A binder to this site on a Bacillota flavodoxin had to meet two chemical demands at once. Tryptophan and tyrosine rings offered nonpolar surface to bury, but they lay among hydroxyl groups, histidines and charged side chains, which give up water at a cost unless they find new partners. Variants of an antibody Fv were ranked against this mixed surface, each being compared with the template, the best design up to that round. All structures and outcomes reported here were computed predictions, plausible but untested by experiment.

The target sequence was: MSKSLIVYFSHNKENYFSGNIVNLEKGNVQVIAETLSTMIDADIYQIKEVDAYPFDYHECTKRASDELKNNARPQILDPLESIDEYDTIYLGYPNWWSTMPTIVMTFLESYDFTNKHIYPICSHEGSGMGRSESDLKKLCPNSILHKGLSIHGSHVDGCRQQLERGLGEK

The starting Fv was: VH: QVQLVQSGAEVKKPGASVKVSCKASGYTFTDYIINWVRQAPGQGLEWMGDIIPILGITQYDKKFQGRVTMTRDTSISTAYMELSRLRSDDTAVYYCARNKAEMPLVTILDVWGQGTTVTVSS VL: DIQMTQSPSFLSASVGDRVTITCRASQGIGNELAWYQQKPEKAPKRLIYAASTLQSGVPSRFSGSGSGTEFTLTISSLQPEDFATYYCQQYYSRPLTFGQGTKLEIK

Backbone model:
């Protein structure tokens, strides 16, 4: 019996959106994940940080670059006990400094992805997937990694159509 | 004073390579992405690619993929662009330009180097 | 790739004229458009970003408008120093693409 999981990390607070820094009640990746959950039969899990990312956009940007520079693995609040029941993982994350946030790497290192299908879905504002697919292959070498789908965060309200086209290739 | 100062003009034969430098001053080098943009004589502007200096990560326009290499040396606040297997239609002025390294990356080119003329002729 | 088309490619005008340059994107780009001025043998200079936000130090006679697929740059009263080539640039997605340019000459 095939079972799917939508796993995502999303930052709501201050974000760049359509040329401005705005306070988002719901981060772009959360919108994507919730939209996907209406389209497929899957459980949904949000990666949340123990040590909260700053509200301020510039402070969050700085912390994200420091985490990458230092190869950090931020602690996940209320981690899943197991992913063994899932054959397929839809992994949602923002493009932070041309890859996934390091807290997503914490998640990926915490479980065995051997023979699991991984569908990366990345929000961005112009950089696409960056190197995140390459990093994912290094982190999960025994997984079946599918071509990633990039979704422009400032056009996230139209993401359903992009999800339909991108996921139709699986 | 914020500025990007590029290396001098180059004359090359077809098949050679050229490496253009872009030295940054007046700001923290790793706070900005370095882009390379070229302009052939009498033509418009063409984005070639960029490099994120803090991580050394690059992204290239597909037109230049396989012929361009962008690097940097953070210890001397300098970015480099190397273009190989030069052709006569690579004759252009090559500019470096920066955009603020923010999350997400938003590429508004605020400071430009003076340009480096590369002439490719037999 | 997002194609940017400027109109007109060439414009001749007199000092004091109001001039308008348009830029059309092949797909919606929100407001993620910048305008640059390039004088002969000089690097481009940013005038406007976010479609309508004037760069600090740019004269107020320059203005920008538009969203989605159609954008305009307006110079309300042309000055002798405005003789230049003007480029729009989208930053909605990579690769970054520029319009082909509008060369503005004084009559």
């Amino acid at each position: 019996m095939s079972k799917s999981l939508i796993v995502y990390f999303s930052h709501n607070k201050e974000n760049y959106f359509s040329g401005n820094i705005v306070n988002l009640e719901k981060g772009n990746v959360q919108v994507i994940a919730e939209t996907l959950s209406t389209m497929i039969d899957a459980d949904i899990y949000q990666i949340k940080e123990v040590d909260a990312y700053p509200f301020d956009y510039h402070e969050c940007t700085k912390r994200a670059s420091d985490e990458l520079k230092n190869n950090a693995r931020p602690q996940i609040l209320d981690p899943l006990e197991s992913i063994d029941e899932y054959d397929t993982i839809y992994l949602g994350y923002p493009n932070w400094w041309s890859t996934m946030p390091t807290i997503v790497m914490t998640f990926l290192e915490s479980y065995d992805f051997t023979n699991k299908h991984i569908y990366p879905i990345c929000s961005h504002e112009g950089s696409g997937m960056g190197r995140s697919e390459s990093d994912l292959k290094k982190l999960c070498p025994n997984s079946i990694l599918h071509k990633g789908l990039s979704i422009h965060g400032s056009h996230v309200d139209g993401c359903r159509q992009q999800l339909e086209r991108g996921l139709g290739e699986k | 004073q914020v500025q990007l100062v590029q290396s001098g003009a180059e004359v090359k034969k077809p098949g050679a390579s050229v490496k253009v430098s872009c030295k940054a001053s007046g700001y923290t080098f790793t706070d900005y992405i370095i882009n390379w943009v070229r302009q052939a004589p009498g033509q418009g502007l063409e984005w070639m690619g960029d490099i994120i200096p803090i991580l050394g990560i690059t992204q290239y326009d597909k037109k230049f993929q396989g012929r361009v290499t962008m690097t940097r040396d953070t210890s001397i606040s300098t970015a480099y662009m190397e273009l190989s297997r030069l052709r006569s239609d690579d004759t252009a002025v090559y500019y470096c330009a920066r955009n603020k390294a923010e999350m997400p990356l938003v590429t508004i080119l605020d400071v430009w180097g003076q340009g480096t003329t590369v002439t490719v002729s037999s | 790739d997002i194609q940017m088309t400027q109109s007109p490619s060439f414009l001749s005008a007199s000092v004091g004229d109001r001039v308008t340059i348009t830029c059309r994107a092949s797909q919606g780009i929100g407001n993620e458009l910048a305008w640059y001025q390039q004088k002969p043998e000089k690097a481009p200079k940013r005038l406007i970003y976010a479609a309508s936000t004037l760069q600090s130090g740019v004269p107020s006679r320059f203005s920008g408008s538009g969203s989605g697929t159609e954008f305009t740059l307006t110079i309300s009263s042309l000055q002798p120093e405005d003789f230049a080539t003007y480029y729009c640039q989208q930053y909605y997605s990579r690769p970054l693409t520029f319009g082909q340019g509008t060369k503005l000459e004084i009559k």

Binder residues are marked HC (heavy chain) or LC (light chain) and numbered sequentially along each chain; unmarked residues belong to the target.

Round 1 introduced HC M103I in the third heavy-chain loop, where methionine lay against target C60, T61, A64, W96 and W97 and hydrogen-bonded to Y57 through its backbone. The sequence containing it was predicted to bind more tightly and became the template. Isoleucine lost A64 but added a backbone hydrogen bond to T61, perhaps because its branched side chain positioned the loop more favorably.

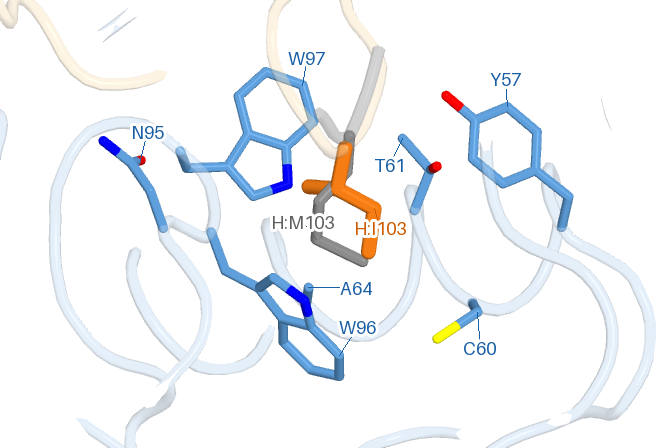
HC M103I is shown with the old side chain in gray, the new in orange, and target residues including Y57, T61 and W97 in blue. Each close-up shows one of several predicted models, with close polar atoms joined by dashes; the text goes by what most predictions agree on, which may be fewer bonds.

Round 2 tested HC P104S, replacing a proline that touched Y16 and E125. The expectation was that it greatly strengthened binding, and it was carried forward. Serine hydrogen-bonded to Y57 through both backbone and side chain, while HC I103 exchanged its backbone bond to Y57 for one to the W97 backbone. Proline has neither an amide hydrogen nor a hydroxyl, and supplying them probably allowed this network to form.

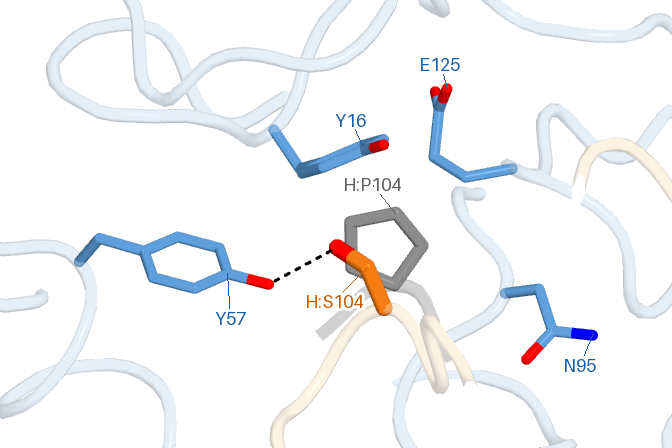
HC P104S is shown with target Y16, Y57, N95 and E125.

In round 3, LC Y92L replaced a tyrosine that rested on H152 and H155 and hydrogen-bonded to S154 and H155. Introducing it gave a decline in modelled binding, so the template was retained. Leucine preserved the packing and a backbone bond to H152, which pointed to the lost side-chain hydrogen bonds as the likely cost.

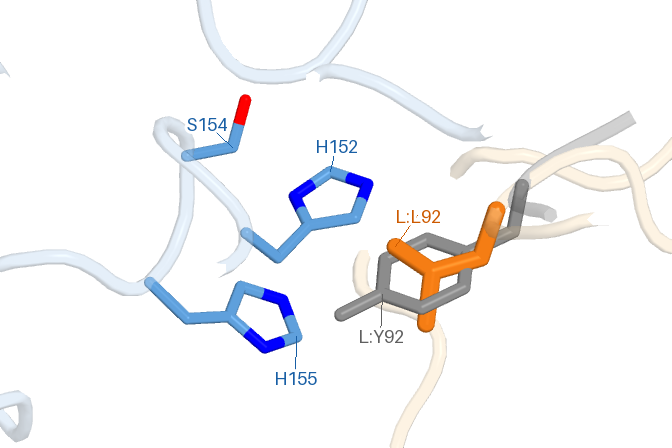
LC Y92L is shown with target H152, S154 and H155.

Round 4 examined HC I103P. The isoleucine now sat among Y57, C60, T61, A64, W96 and W97, its backbone bonded to T61 and W97. The proline variant was predicted to bind far more loosely. It could not be placed reliably on the target, so any explanation was tentative, but proline would constrain the backbone and remove its amide hydrogen at a closely fitted position.

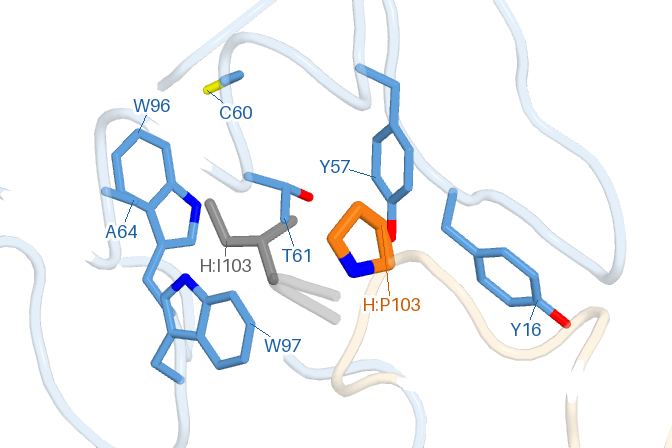
HC I103P is superimposed on the template's pose, beside target Y57, T61, W96 and W97.

Round 5 made the substitution HC L105Y, at a leucine that contacted W97 and S98. The computed effect was a large weakening of binding. Tyrosine lay against S98 and S127 and no longer covered W97, and LC R94 lost its hydrogen bond to S127. The ring may have been too large for the space beside the tryptophan.

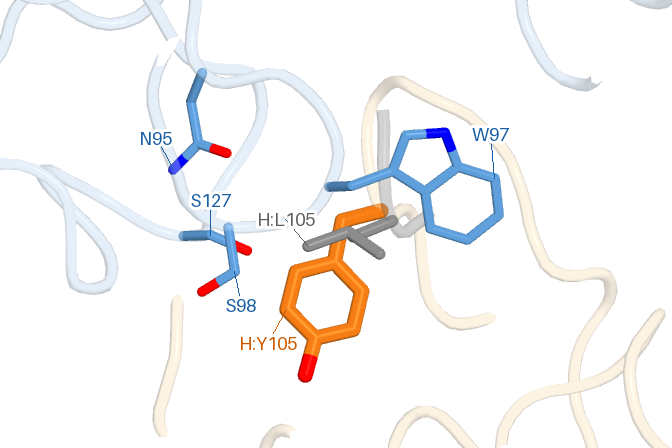
HC L105Y is shown with target N95, W97, S98 and S127.

Round 6 changed the same leucine, still against W97 and S98 in the template, through HC L105H. This brought a steep decline in predicted binding. Histidine hydrogen-bonded to S98 and S127, but neither it nor HC I103 retained packing against W97. The new polar contacts apparently could not compensate for uncovering the indole ring.

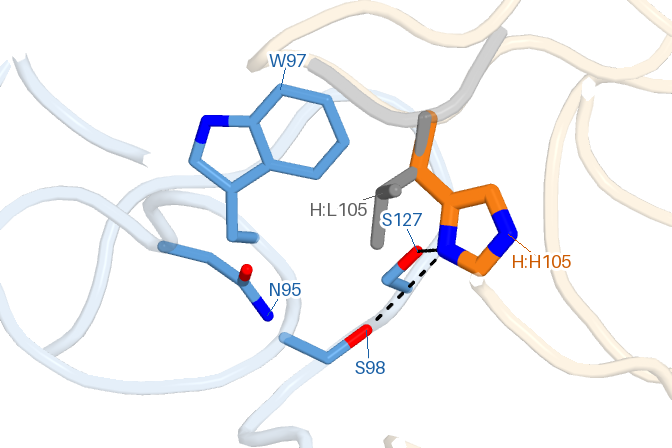
HC L105H is shown beside target W97, S98 and S127.

Round 7 combined HC L55Q/E102M. The leucine, in the second heavy-chain loop, touched L68, K69 and W97, while the glutamate lay against Y57 and hydrogen-bonded to it. The sequence containing both was predicted to bind much more loosely. Glutamine reached only L68, and methionine kept contact with Y57 without the hydrogen bond. Either loss could have mattered, and their effects were not separated.

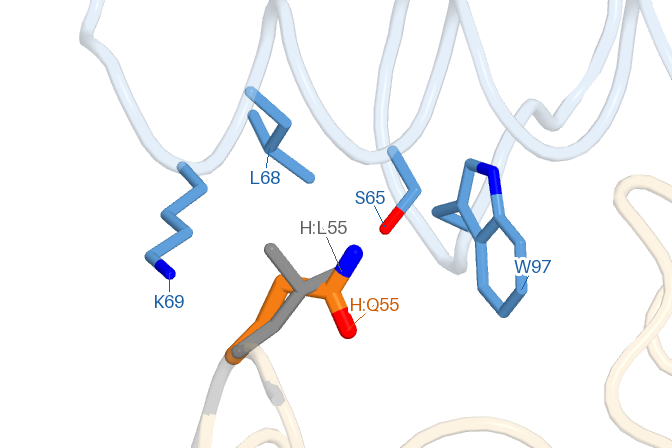
HC L55Q is shown with target S65, L68, K69 and W97.

In round 8, HC V106S replaced a valine resting on Y16. The substitution was expected to weaken binding greatly. Serine still touched Y16, so the contacts alone did not explain the result, although a small polar side chain may be a poorer partner for an aromatic ring.

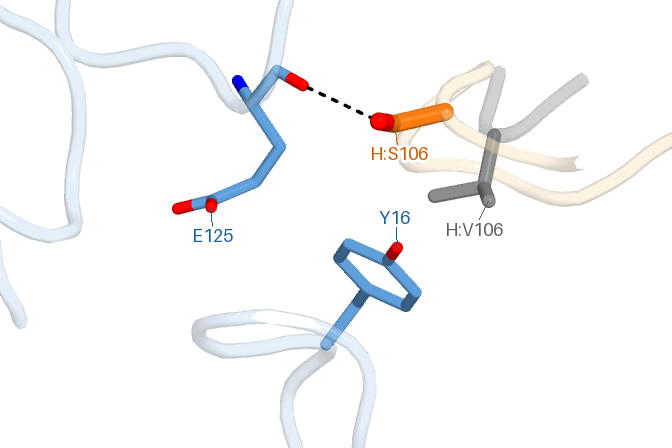
HC V106S is shown with target Y16 and E125.

Round 9 returned to the leucine beside L68, K69 and W97 with HC L55F. Introducing it produced no appreciable shift in predicted binding, and the template kept leucine. Phenylalanine maintained those contacts and added S65, while HC I57 reached S98. This position seemed to have room for a larger hydrophobic group without rewarding it.

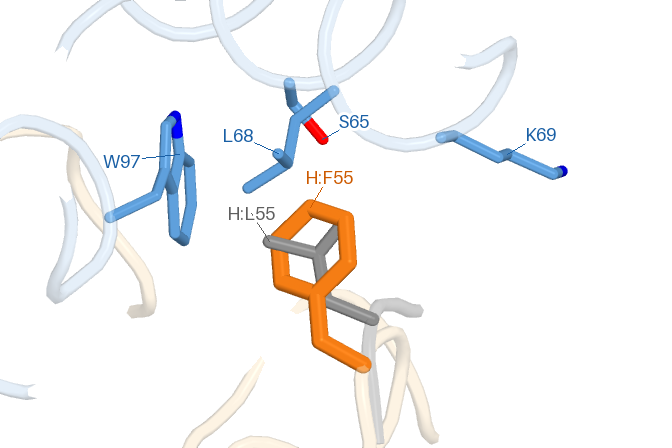
HC L55F is shown among target S65, L68, K69 and W97.

Round 10 tested HC I103Q, where isoleucine filled the space between the helix bearing T61 and the tryptophans W96 and W97. In the model, this sequence bound far more loosely. Glutamine touched only Y57, the backbone bonds to T61 and W97 disappeared, and LC R94 lost its bond to S127. A polar amide was probably ill suited to this largely nonpolar pocket.

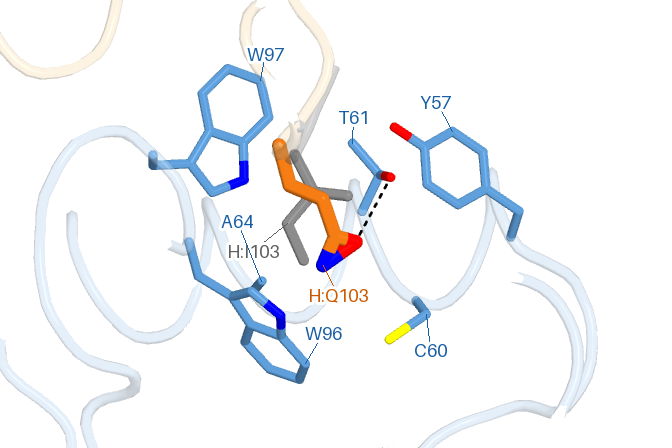
HC I103Q is shown with target Y57, C60, T61, A64, W96 and W97.

Round 11 replaced the same pocket-filling isoleucine through HC I103Y. The prediction was that binding weakened sharply. Tyrosine contacted only Y57 and W96, and the Fv shifted on the target: HC L55 left K69 and W97, and HC E102 bonded to S127 in place of Y57. The pocket apparently could not accept the phenol ring in the earlier orientation.

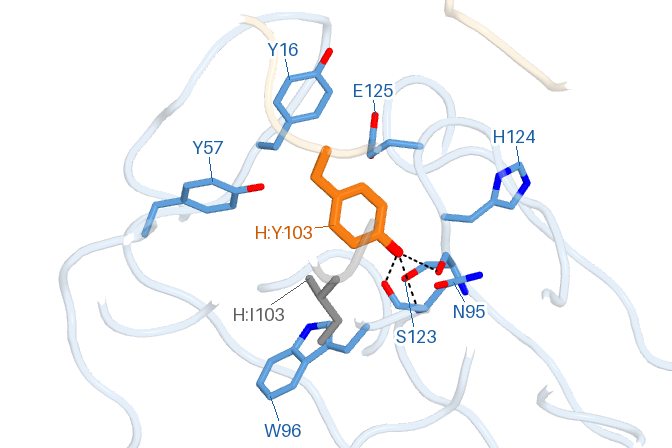
HC I103Y is shown with the earlier binder superimposed on the new pose, near target Y16, Y57, W96 and E125.

Round 12 introduced HC L55D at the leucine spanning L68, K69 and W97. The result was a large decline in computed binding. Aspartate formed a salt bridge with R131 but gave up the leucine's packing, and LC E32 came close to the similarly charged E125. Together with the phenylalanine variant, this suggested that nonpolar contact here was worth more than an ion pair.

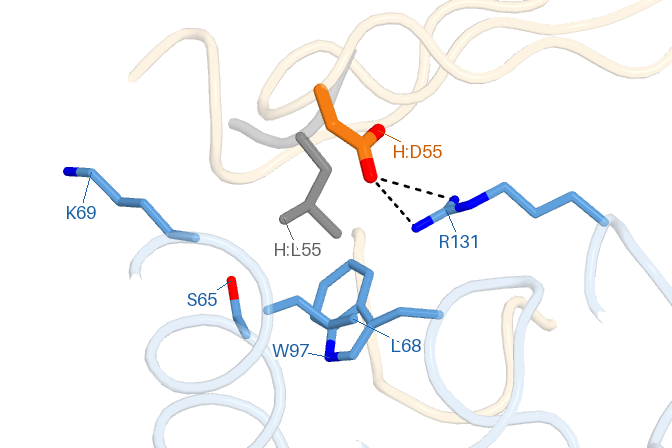
HC L55D is shown with target L68, K69, W97 and R131.

Round 13 paired HC I103M/LC S93N. The isoleucine occupied the pocket between T61 and the tryptophans, whereas the serine only grazed G126. The sequence containing both was predicted to bind more tightly and became the template. Methionine kept the backbone bonds to T61 and W97 and the packing, apart from A64, while asparagine lightly brushed H124, G126 and H152. These contacts did not explain the gain, and neither substitution could be credited alone. Methionine had ranked below isoleucine in round 1, but its neighbor at HC 104 had then been proline.

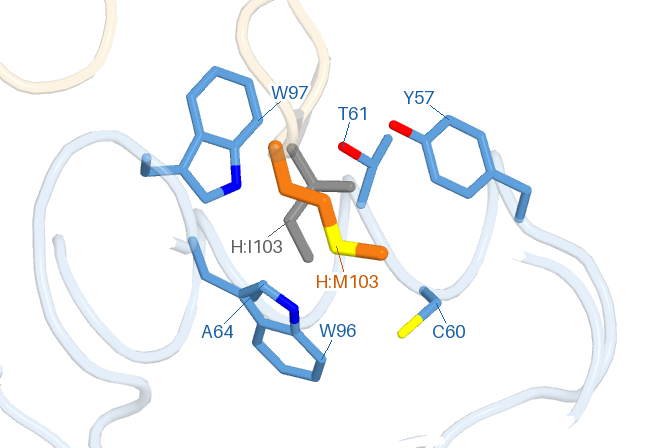
HC I103M is shown with target Y57, C60, T61, A64, W96 and W97.

In round 14, LC N31F altered an asparagine in the first light-chain loop that made only glancing contact with S18 and G19. It was expected to weaken binding severely. Phenylalanine scarcely met S18, yet the whole Fv moved. HC D31 gained a salt bridge to K62, but HC L55 lost K69 and W97, and HC E102 lost its bond to Y57. The local contacts did not account for this movement.

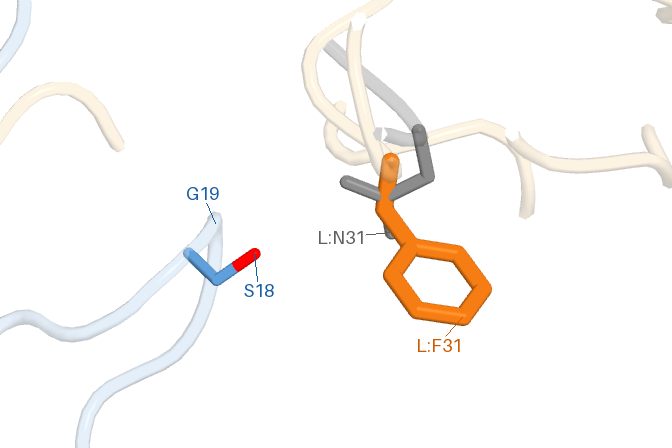
LC N31F is shown with target S18 and G19.

Round 15 combined HC L105V/LC N93Q, changing the leucine on W97 and S98 and the asparagine near H124, G126 and H152. Introducing the pair gave a large fall in predicted binding. Valine lay against Y16 and E125 instead, glutamine settled on G126, and HC E102 and HC M103 both lost Y57. The departure from W97 resembled that of the other HC 105 variants, although the light-chain substitution may also have contributed.

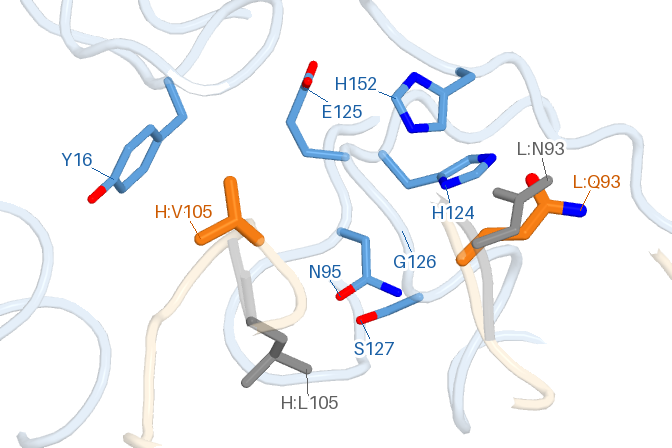
HC L105V/LC N93Q is shown with target Y16, H124, E125, G126 and H152.

Round 16 tested HC M103F, at the methionine enclosed by Y57, C60, T61, W96 and W97. This sequence was modelled as binding far more loosely. Phenylalanine kept that packing and added A64, but its backbone bonds to T61 and W97 were absent, as were the bonds to Y57 from HC E102 and the HC S104 backbone. The rigid ring probably fitted only by displacing the loop from its polar partners.

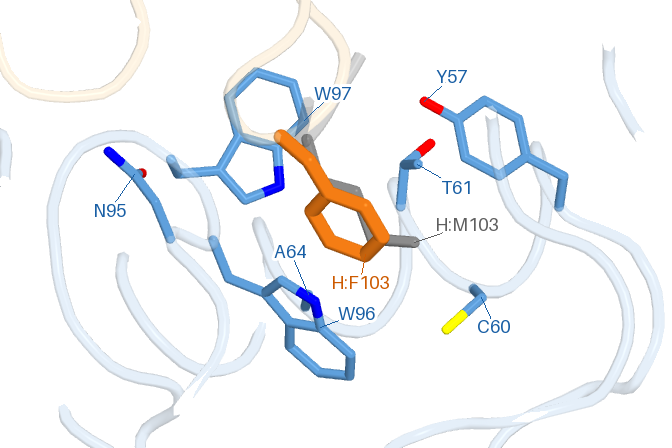
HC M103F is shown with target Y57, T61, A64, W96 and W97.

The best design was therefore the template from round 13, which had a confidently modelled interface and was predicted to bind far better than the starting Fv. It differed from the start by HC P104S/LC S93N, since HC 103 had returned to methionine.

Its sequence was: VH: QVQLVQSGAEVKKPGASVKVSCKASGYTFTDYIINWVRQAPGQGLEWMGDIIPILGITQYDKKFQGRVTMTRDTSISTAYMELSRLRSDDTAVYYCARNKAEMSLVTILDVWGQGTTVTVSS VL: DIQMTQSPSFLSASVGDRVTITCRASQGIGNELAWYQQKPEKAPKRLIYAASTLQSGVPSRFSGSGSGTEFTLTISSLQPEDFATYYCQQYYNRPLTFGQGTKLEIK

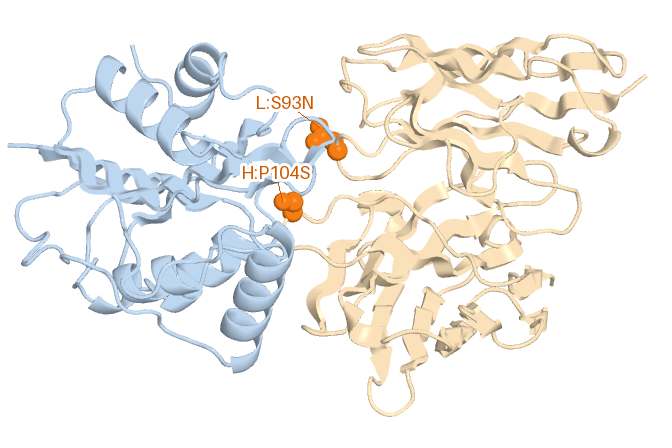
The final complex is shown with the target in pale blue, the binder in pale orange, and the side chains from HC P104S/LC S93N as orange spheres.

Taken together, the predictions favored a binder that surrounded W97 with nonpolar side chains while hydrogen-bonding to Y57, T61 and the W97 backbone. The third heavy-chain loop carried most of this interface. It did best with methionine or isoleucine at HC 103, serine at HC 104, leucine at HC 105 and valine at HC 106. Glutamate at HC 102 also bonded to Y57, although its contribution was never isolated. Around this core, the predictions favored leucine or phenylalanine at HC 55 and a hydrogen-bonding tyrosine at LC 92, while LC R94, which was not varied, engaged G126 and S127. They disfavored proline at HC 103 or HC 104, aromatic or polar replacements at HC 103 and HC 105, polar groups at HC 55 and HC 106, and a bulky ring at LC 31. New hydrogen bonds or salt bridges did not rescue predicted binding in any variant that lost packing against W97.